Interviewer: The target is ATP synthase subunit delta from Candidatus Saccharibacteria: MAGSISRRKLAEYVAERLLAKDKQVIEQLAAYLVDTRKVRTIDLVVREIESALMDRGVLIAHVASTRQLTDSIKKDIRALLSGETGAKTIYLREKLDKSLVGGVHIKTPSATIDTTIKNKLQQLKAAKQ

The starting minibinder is: SPFLSSFSLASSGRANRVIRRASRENRRAAAAAEAADDDDDAMEKYIIIFFNALDELFRELKQ

Predicted starting complex, target first:
Amino acid sequence: MAGSISRRKLAEYVAERLLAKDKQVIEQLAAYLVDTRKVRTIDLVVREIESALMDRGVLIAHVASTRQLTDSIKKDIRALLSGETGAKTIYLREKLDKSLVGGVHIKTPSATIDTTIKNKLQQLKAAKQ
Amino acid sequence: SPFLSSFSLASSGRANRVIRRASRENRRAAAAAEAADDDDDAMEKYIIIFFNALDELFRELKQ
Repeated sequence: MAGSISRRKLAEYVAERLLAKDKQVIEQLAAYLVDTRKVRTIDLVVREIESALMDRGVLIAHVASTRQLTDSIKKDIRALLSGETGAKTIYLREKLDKSLVGGVHIKTPSATIDTTIKNKLQQLKAAKQ
Repeated sequence: SPFLSSFSLASSGRANRVIRRASRENRRAAAAAEAADDDDDAMEKYIIIFFNALDELFRELKQ
């Protein structure tokens, strides 16, 4: 019986299908996870897909903010991420989180990038004082 | 392809509900991409809807 593929190989396949605009990939992934009884691993699968996209030049960044971001601020965030990561394409997954102490929190597939971005945002805030 | 067995699912009510919802979200993503002004905008809409749909689709199962 053929076994299931590794999470990394699944994620690489899904990332390639996403970039090819495969119009069935959401359904196929859902069916696969149900069929193999791996629906509880979805958080790990999503993170691995985001990592595979980053390897292919596409950065998915999670942006949490206390208020809706303006287009101008989103443009600044994309420019910062592009400059620090070299990613060809940057997409923002936005979330409102009123519990945040400060204005904006950015999370990427890489903790090293997250640290660099946090430092740059703090430097920009200090310079604008 | 890693999805060869995806259409041989057992007749589970839960599996069918998940697959039907995934099909609906896939069509929504395709429609949003078709409404986009250019290829980069279409890709952005498709990818964002894809990840949002995964979060919503399996939220119930993550309780």

How does it sit?

Designer: Its second helix lays Phe50, Phe51 and Leu54 against a largely hydrophobic target surface including Leu18, Ile26, Leu29 and Val46. Its first helix runs past target Lys23 and Glu27, and its opening loop reaches target Tyr13. All structures and outcomes here are computed predictions, not laboratory measurements.

Interviewer: Take binder Leu9→Tyr. That loop leucine rests against target Asp35.

Designer: The candidate ranks about the same, so the starting design remains the current lead. Tyrosine also meets Asp35, suggesting this contact cares little about side-chain shape.

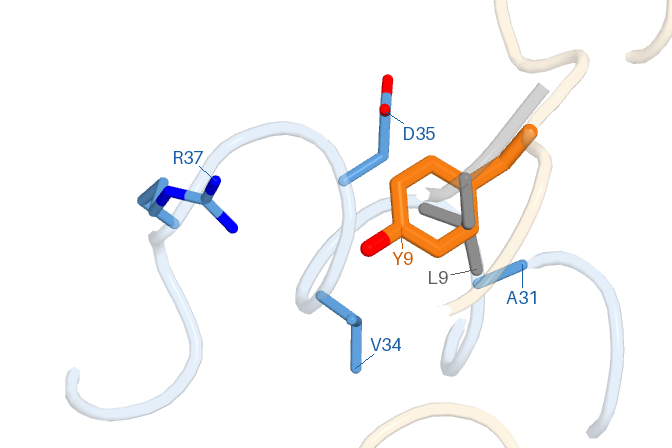
Leu9→Tyr near target Val34 and Asp35, with the old side chain gray, the new one orange and target residues blue. In every panel, a dashed line is a polar contact in that particular model; a bond that most other predictions lack is treated as absent in the text.

Interviewer: What about Glu44→Met with Phe51→Tyr? In the second helix, Glu44 pairs with target Arg78, while Phe51 touches target Val46, Ile49, Leu53 and Ile60.

Designer: A predicted loss, with no reliable placement of the binder. Methionine cannot form the salt bridge, and tyrosine brings a hydroxyl among greasy neighbours. Either could be responsible.

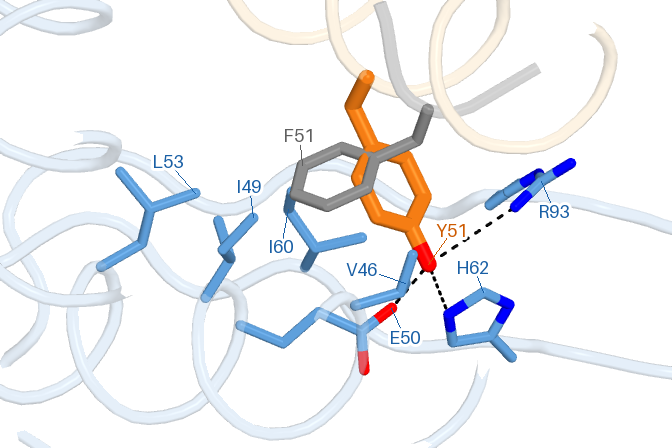
Phe51→Tyr among target Val46, Ile49, Leu53 and Ile60.

Interviewer: And Leu9→Glu with Leu54→Glu? They touch target Asp35 and Leu29, respectively.

Designer: This ranks worse, and the pose becomes uncertain. Burying a charge at binder position 54 is probably costly, though Glu9 might also repel the target's aspartate.

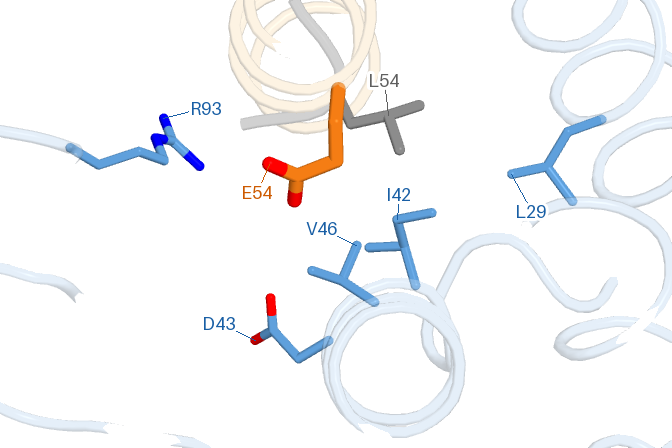
Leu54→Glu near target Leu29, Ile42 and Val46.

Interviewer: Glu34→Ile changes a first-helix residue with no consistent target contact.

Designer: It is predicted to boost binding and becomes the current lead. Ile34 lies against target Lys21, plausibly using the hydrocarbon stretch of the lysine. Binder Arg27 also gains a salt bridge to target Glu27.

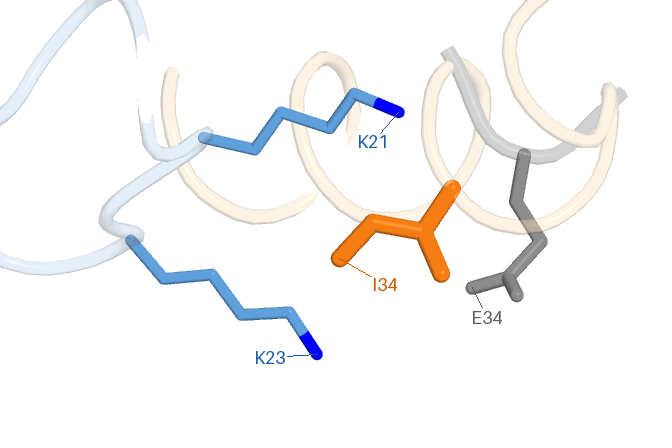
Glu34→Ile beside target Lys21 and Lys23, with the old binder overlaid on the new pose.

Interviewer: How about Asn26→Gln with Ala53→Met? From separate helices, Asn26 contacts target Ile26 and Ala53 only grazes it.

Designer: The predicted loss is large, and no dependable pose emerges. Both replacements are longer, so they may crowd the space around the target's isoleucine.

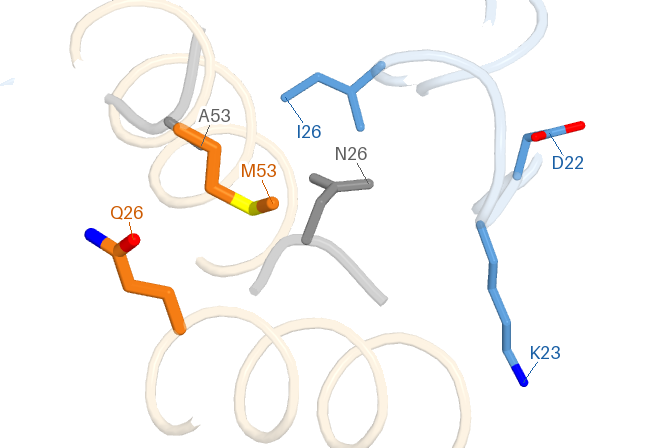
Asn26→Gln and Ala53→Met near target Lys23 and Ile26, overlaid on the earlier pose.

Interviewer: Consider Ser1→Pro with Ile34→Glu. The terminal serine touches target Tyr13, and the isoleucine target Lys21.

Designer: Together they rank worse. Pro1 still meets Tyr13, but Glu34 merely brushes target Lys23, and binder Arg27 loses its salt bridge. Undoing the earlier gain is the likely cause.

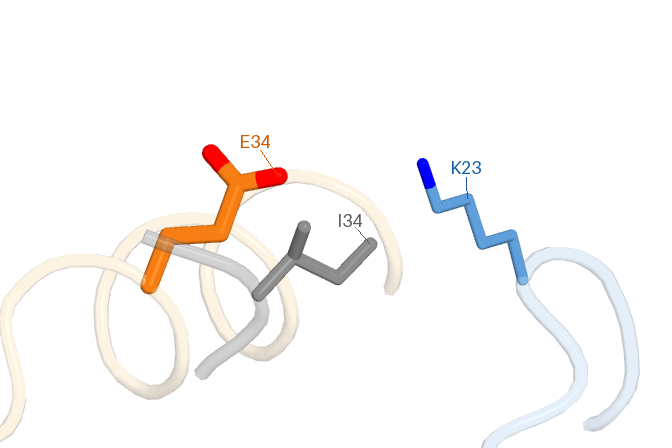
Ile34→Glu near target Lys23, with the old binder overlaid on the new pose.

Interviewer: What of Leu9→Lys? In the current lead, that leucine has no lasting target contact.

Designer: Predicted binding is essentially unchanged, and the lead stays. Lysine finds no regular partner either, which fits a position outside the interface.

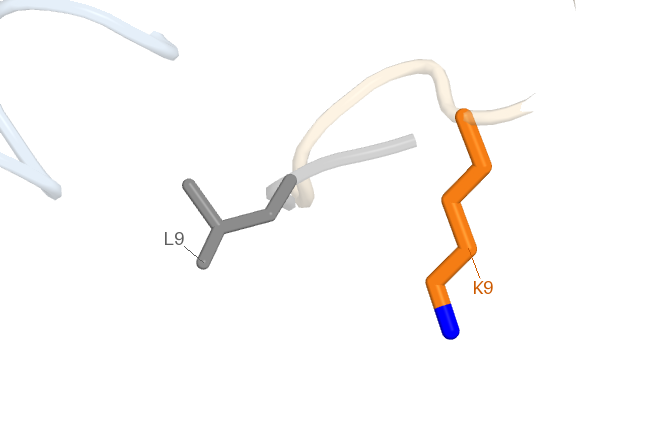
Leu9→Lys, with the old binder overlaid on the new pose and no target residue close enough to draw.

Interviewer: Now Leu54→Trp. This leucine nestles among target Ile26, Leu29 and Ile42.

Designer: That is predicted to diminish binding sharply, leaving the pose unresolved. Tryptophan is hydrophobic too, but probably too bulky for the space.

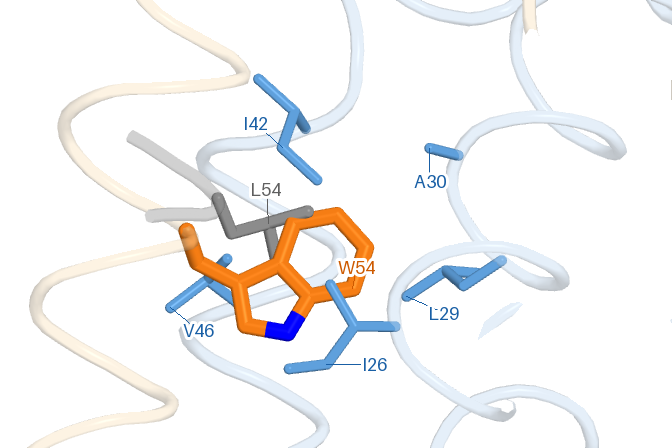
Leu54→Trp among target Ile26, Leu29, Ile42 and Val46.

Interviewer: Take Ser23→Thr, Arg27→Leu and Leu61→Met. Ser23 hydrogen-bonds to target Glu27, Arg27 pairs with that same glutamate, and Leu61 skims target Val34 and Val39.

Designer: The candidate ranks far worse, without a trustworthy pose. Removing the arginine's charge is a plausible cause, but the three effects cannot be separated.

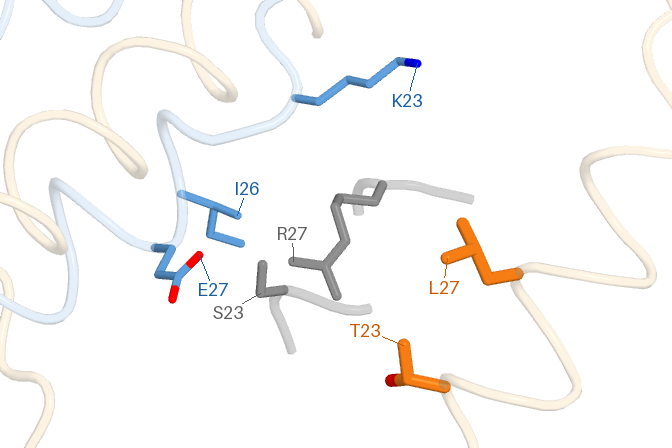
Arg27→Leu and Ser23→Thr near target Lys23, Ile26 and Glu27, overlaid on the earlier pose.

Interviewer: And Asp38→Tyr? In the loop between the helices, Asp38 forms a salt bridge with target Lys21.

Designer: A large predicted loss, with the binder's position in doubt. Tyrosine cannot balance the lysine's charge and might also disturb the loop.

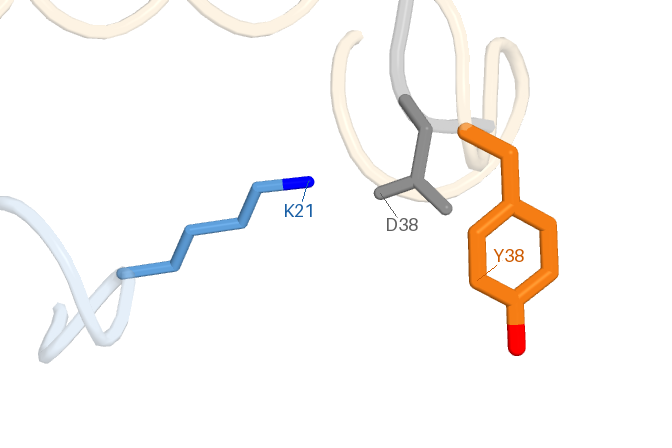
Asp38→Tyr beside target Lys21.

Interviewer: What does Leu54→Phe do at the site lined by target Ile26, Leu29 and Ile42?

Designer: It ranks far worse and yields no convincing pose. Even this smaller ring seems unable to fit where the branched leucine does.

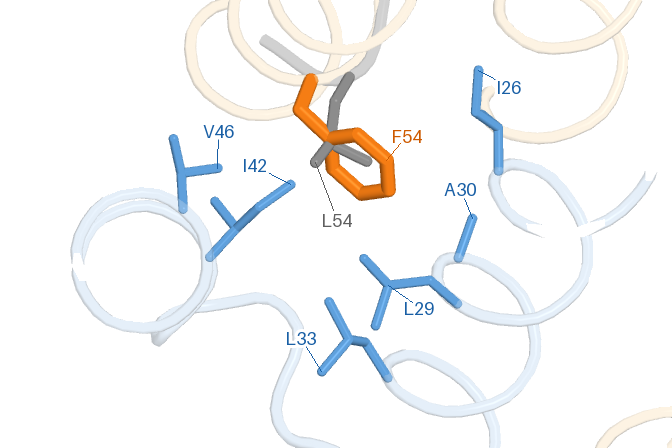
Leu54→Phe among target Ile26, Leu29, Ile42 and Val46.

Interviewer: Consider Tyr46→Phe, Asp55→Glu and Phe58→Gly in the second helix. Tyr46 touches target Leu18 and Lys21 and hydrogen-bonds to the target's Asp22 backbone. Asp55 pairs with target Arg93, and Phe58 contacts target Ile42.

Designer: This brings a predicted gain, and all three carry forward. Phe46 keeps the packing without the hydrogen bond, Glu55 keeps the salt bridge, and Gly58 hardly reaches the target. Binder Phe50 gains contact with target Ile49. Less bulk may let the helix settle closer, but no single change can be credited.

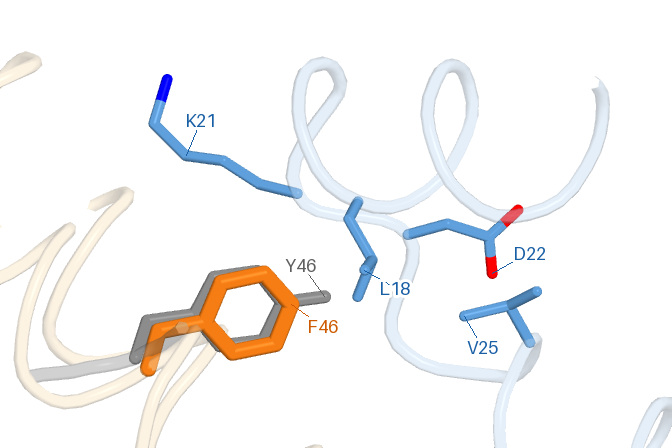
Tyr46→Phe near target Leu18, Lys21 and Asp22.

Interviewer: How about Ile47→Ala? That second-helix isoleucine lies against target Leu18 and Tyr91.

Designer: It is predicted to diminish binding greatly, and the pose is no longer clear. Alanine probably leaves a gap between those hydrophobic side chains.

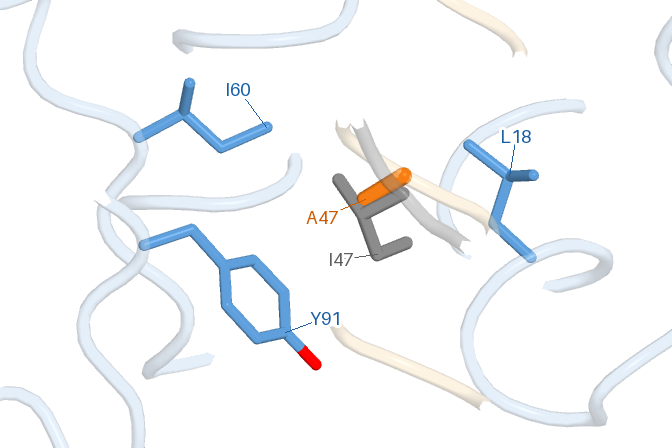
Ile47→Ala near target Leu18, Ile60 and Tyr91.

Interviewer: Leu57→Ile alters a residue further along that helix, touching target Ala30.

Designer: It ranks better and becomes the current lead. Ile57 still touches Ala30, while binder Ser23 loses its hydrogen bond to target Glu27. The contacts don't explain the gain.

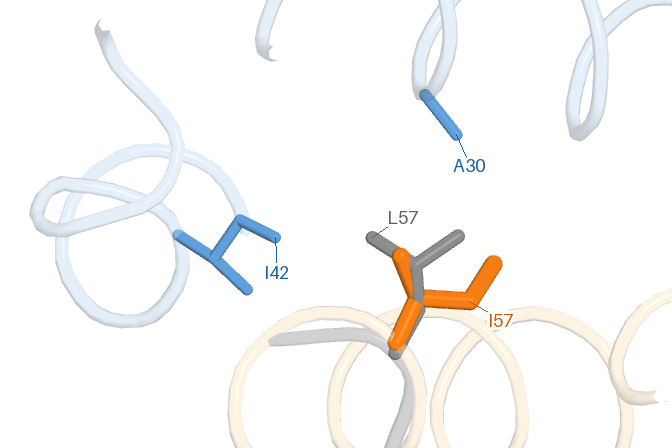
Leu57→Ile beside target Ala30 and Ile42.

Interviewer: Then Asn26→Val with Phe51→Leu? Asn26 meets target Ile26, and Phe51 spans the target patch from Val46 to Ile60, plus Arg93.

Designer: The pair is predicted to boost binding, so both join the current lead. Val26 keeps the Ile26 contact, while Leu51 touches just target Glu50 and Arg93. Binder Asp37 gains a backbone hydrogen bond to target Lys21. Compact, nonpolar valine may suit its isoleucine neighbour, though neither change is isolated.

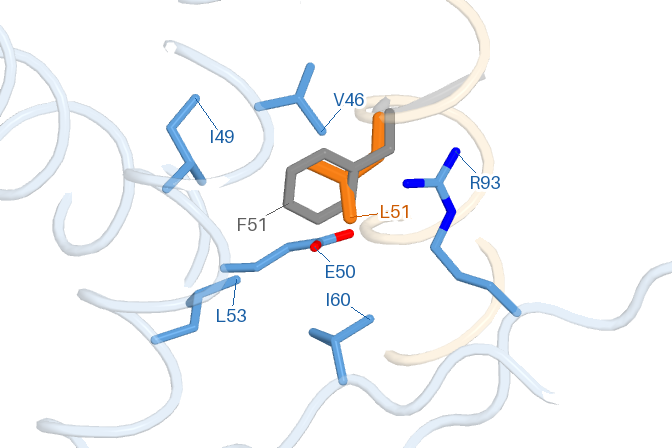
Phe51→Leu near target Val46, Glu50, Ile60 and Arg93.

Interviewer: What about Glu44→Asp with Leu54→Ile? Glu44 engages target Arg78, Tyr91 and the Leu92 backbone. Leu54 touches target Ile26, Leu29, Ile42 and Val46.

Designer: The result is a predicted loss. Asp44 keeps the salt bridge but loses the backbone hydrogen bond, and Ile54 trades target Val46 for Ala30. Shorter reach or different branching could be to blame.

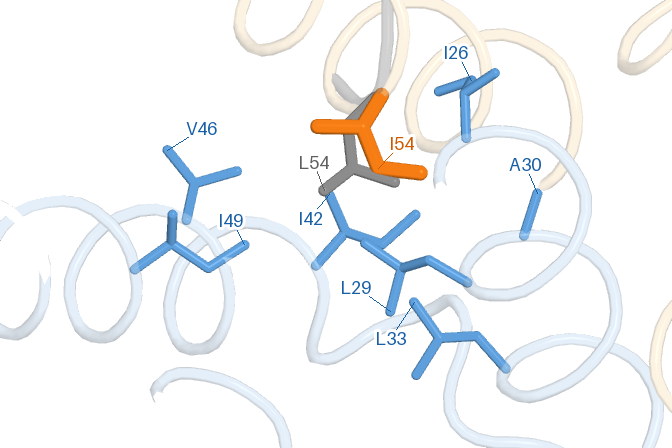
Leu54→Ile among target Ile26, Leu29, Ala30, Ile42 and Val46.

Interviewer: Take Phe3→Ser with Ile57→Lys. The loop phenylalanine contacts target Ile5, and the isoleucine target Ala30.

Designer: They rank far worse. Neither replacement holds a target contact, so giving up hydrophobic packing at one or both sites probably explains it.

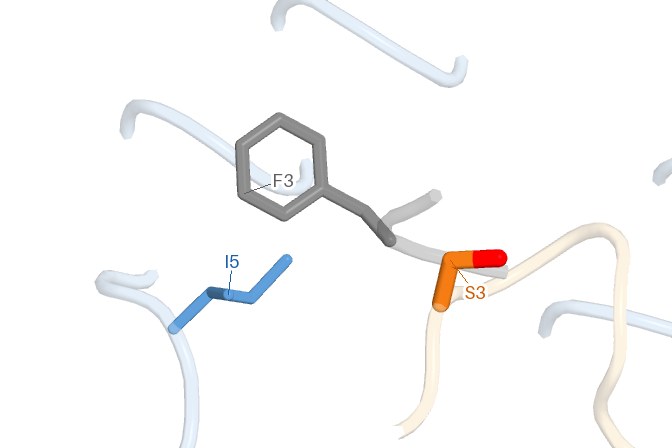
Phe3→Ser near target Ile5.

Interviewer: And Ser1→Phe, Leu4→Ser and Phe46→Ile? Ser1 grazes target Tyr13, Leu4 has no regular partner, and Phe46 rests on target Leu18 and Lys21.

Designer: That is a large predicted loss. Phe1 meets Tyr13, but Ser4 and Ile46 make no consistent contact, and binder Val26 loses target Ile26. The missing ring at position 46 is a suspect, though the loop changes may contribute.

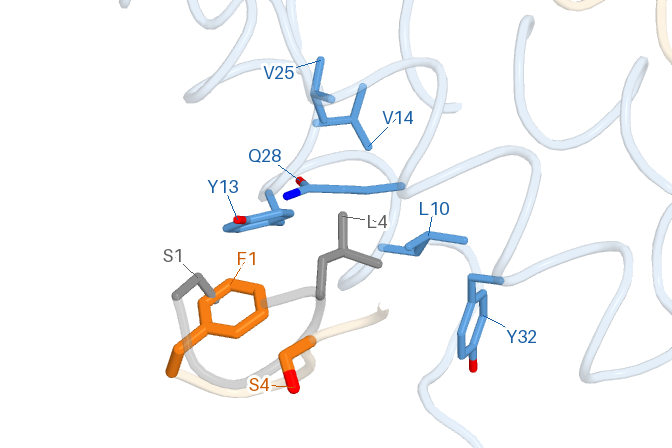
Ser1→Phe and Leu4→Ser near target Leu10, Tyr13 and Tyr32.

Interviewer: Which design comes out best overall?

Designer: The one carrying Asn26→Val, Glu34→Ile, Tyr46→Phe, Phe51→Leu, Asp55→Glu, Leu57→Ile and Phe58→Gly. It ranks far better than the start, with a confidently predicted interface.

Its sequence is: SPFLSSFSLASSGRANRVIRRASREVRRAAAAAIAADDDDDAMEKFIIIFLNALEEIGRELKQ

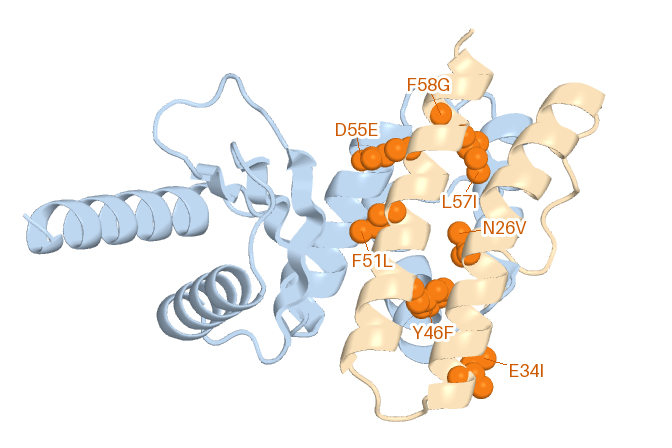
The final complex, with the target pale blue, the binder pale orange and side chains that differ from the start as orange spheres.

Interviewer: So what does this target want from a binder?

Designer: The predictions favor a closely fitted hydrophobic helix face. That means leucine at binder position 54 between target Ile26, Leu29 and Ile42, and isoleucine at 47 against target Tyr91. Binder Phe50 sits on target Leu18 and Val25 throughout, though it is never varied. Isoleucine is favored at 34, beside target Lys21, and at 57, beside target Ala30. Binder Phe46, Val26, Leu51 and Gly58 have support only in combination.

Around that face, the favored designs offer complementary charges: binder Glu44 for target Arg78, Glu55 for target Arg93, Arg27 for target Glu27, and Asp38 near target Lys21. Binder position 9 tolerates tyrosine or lysine.

The predictions argue against rings at binder position 54, alanine at 47 and tyrosine at 38. Less directly, they discourage charges at the hydrophobic contacts and longer side chains at 26 and 53 together.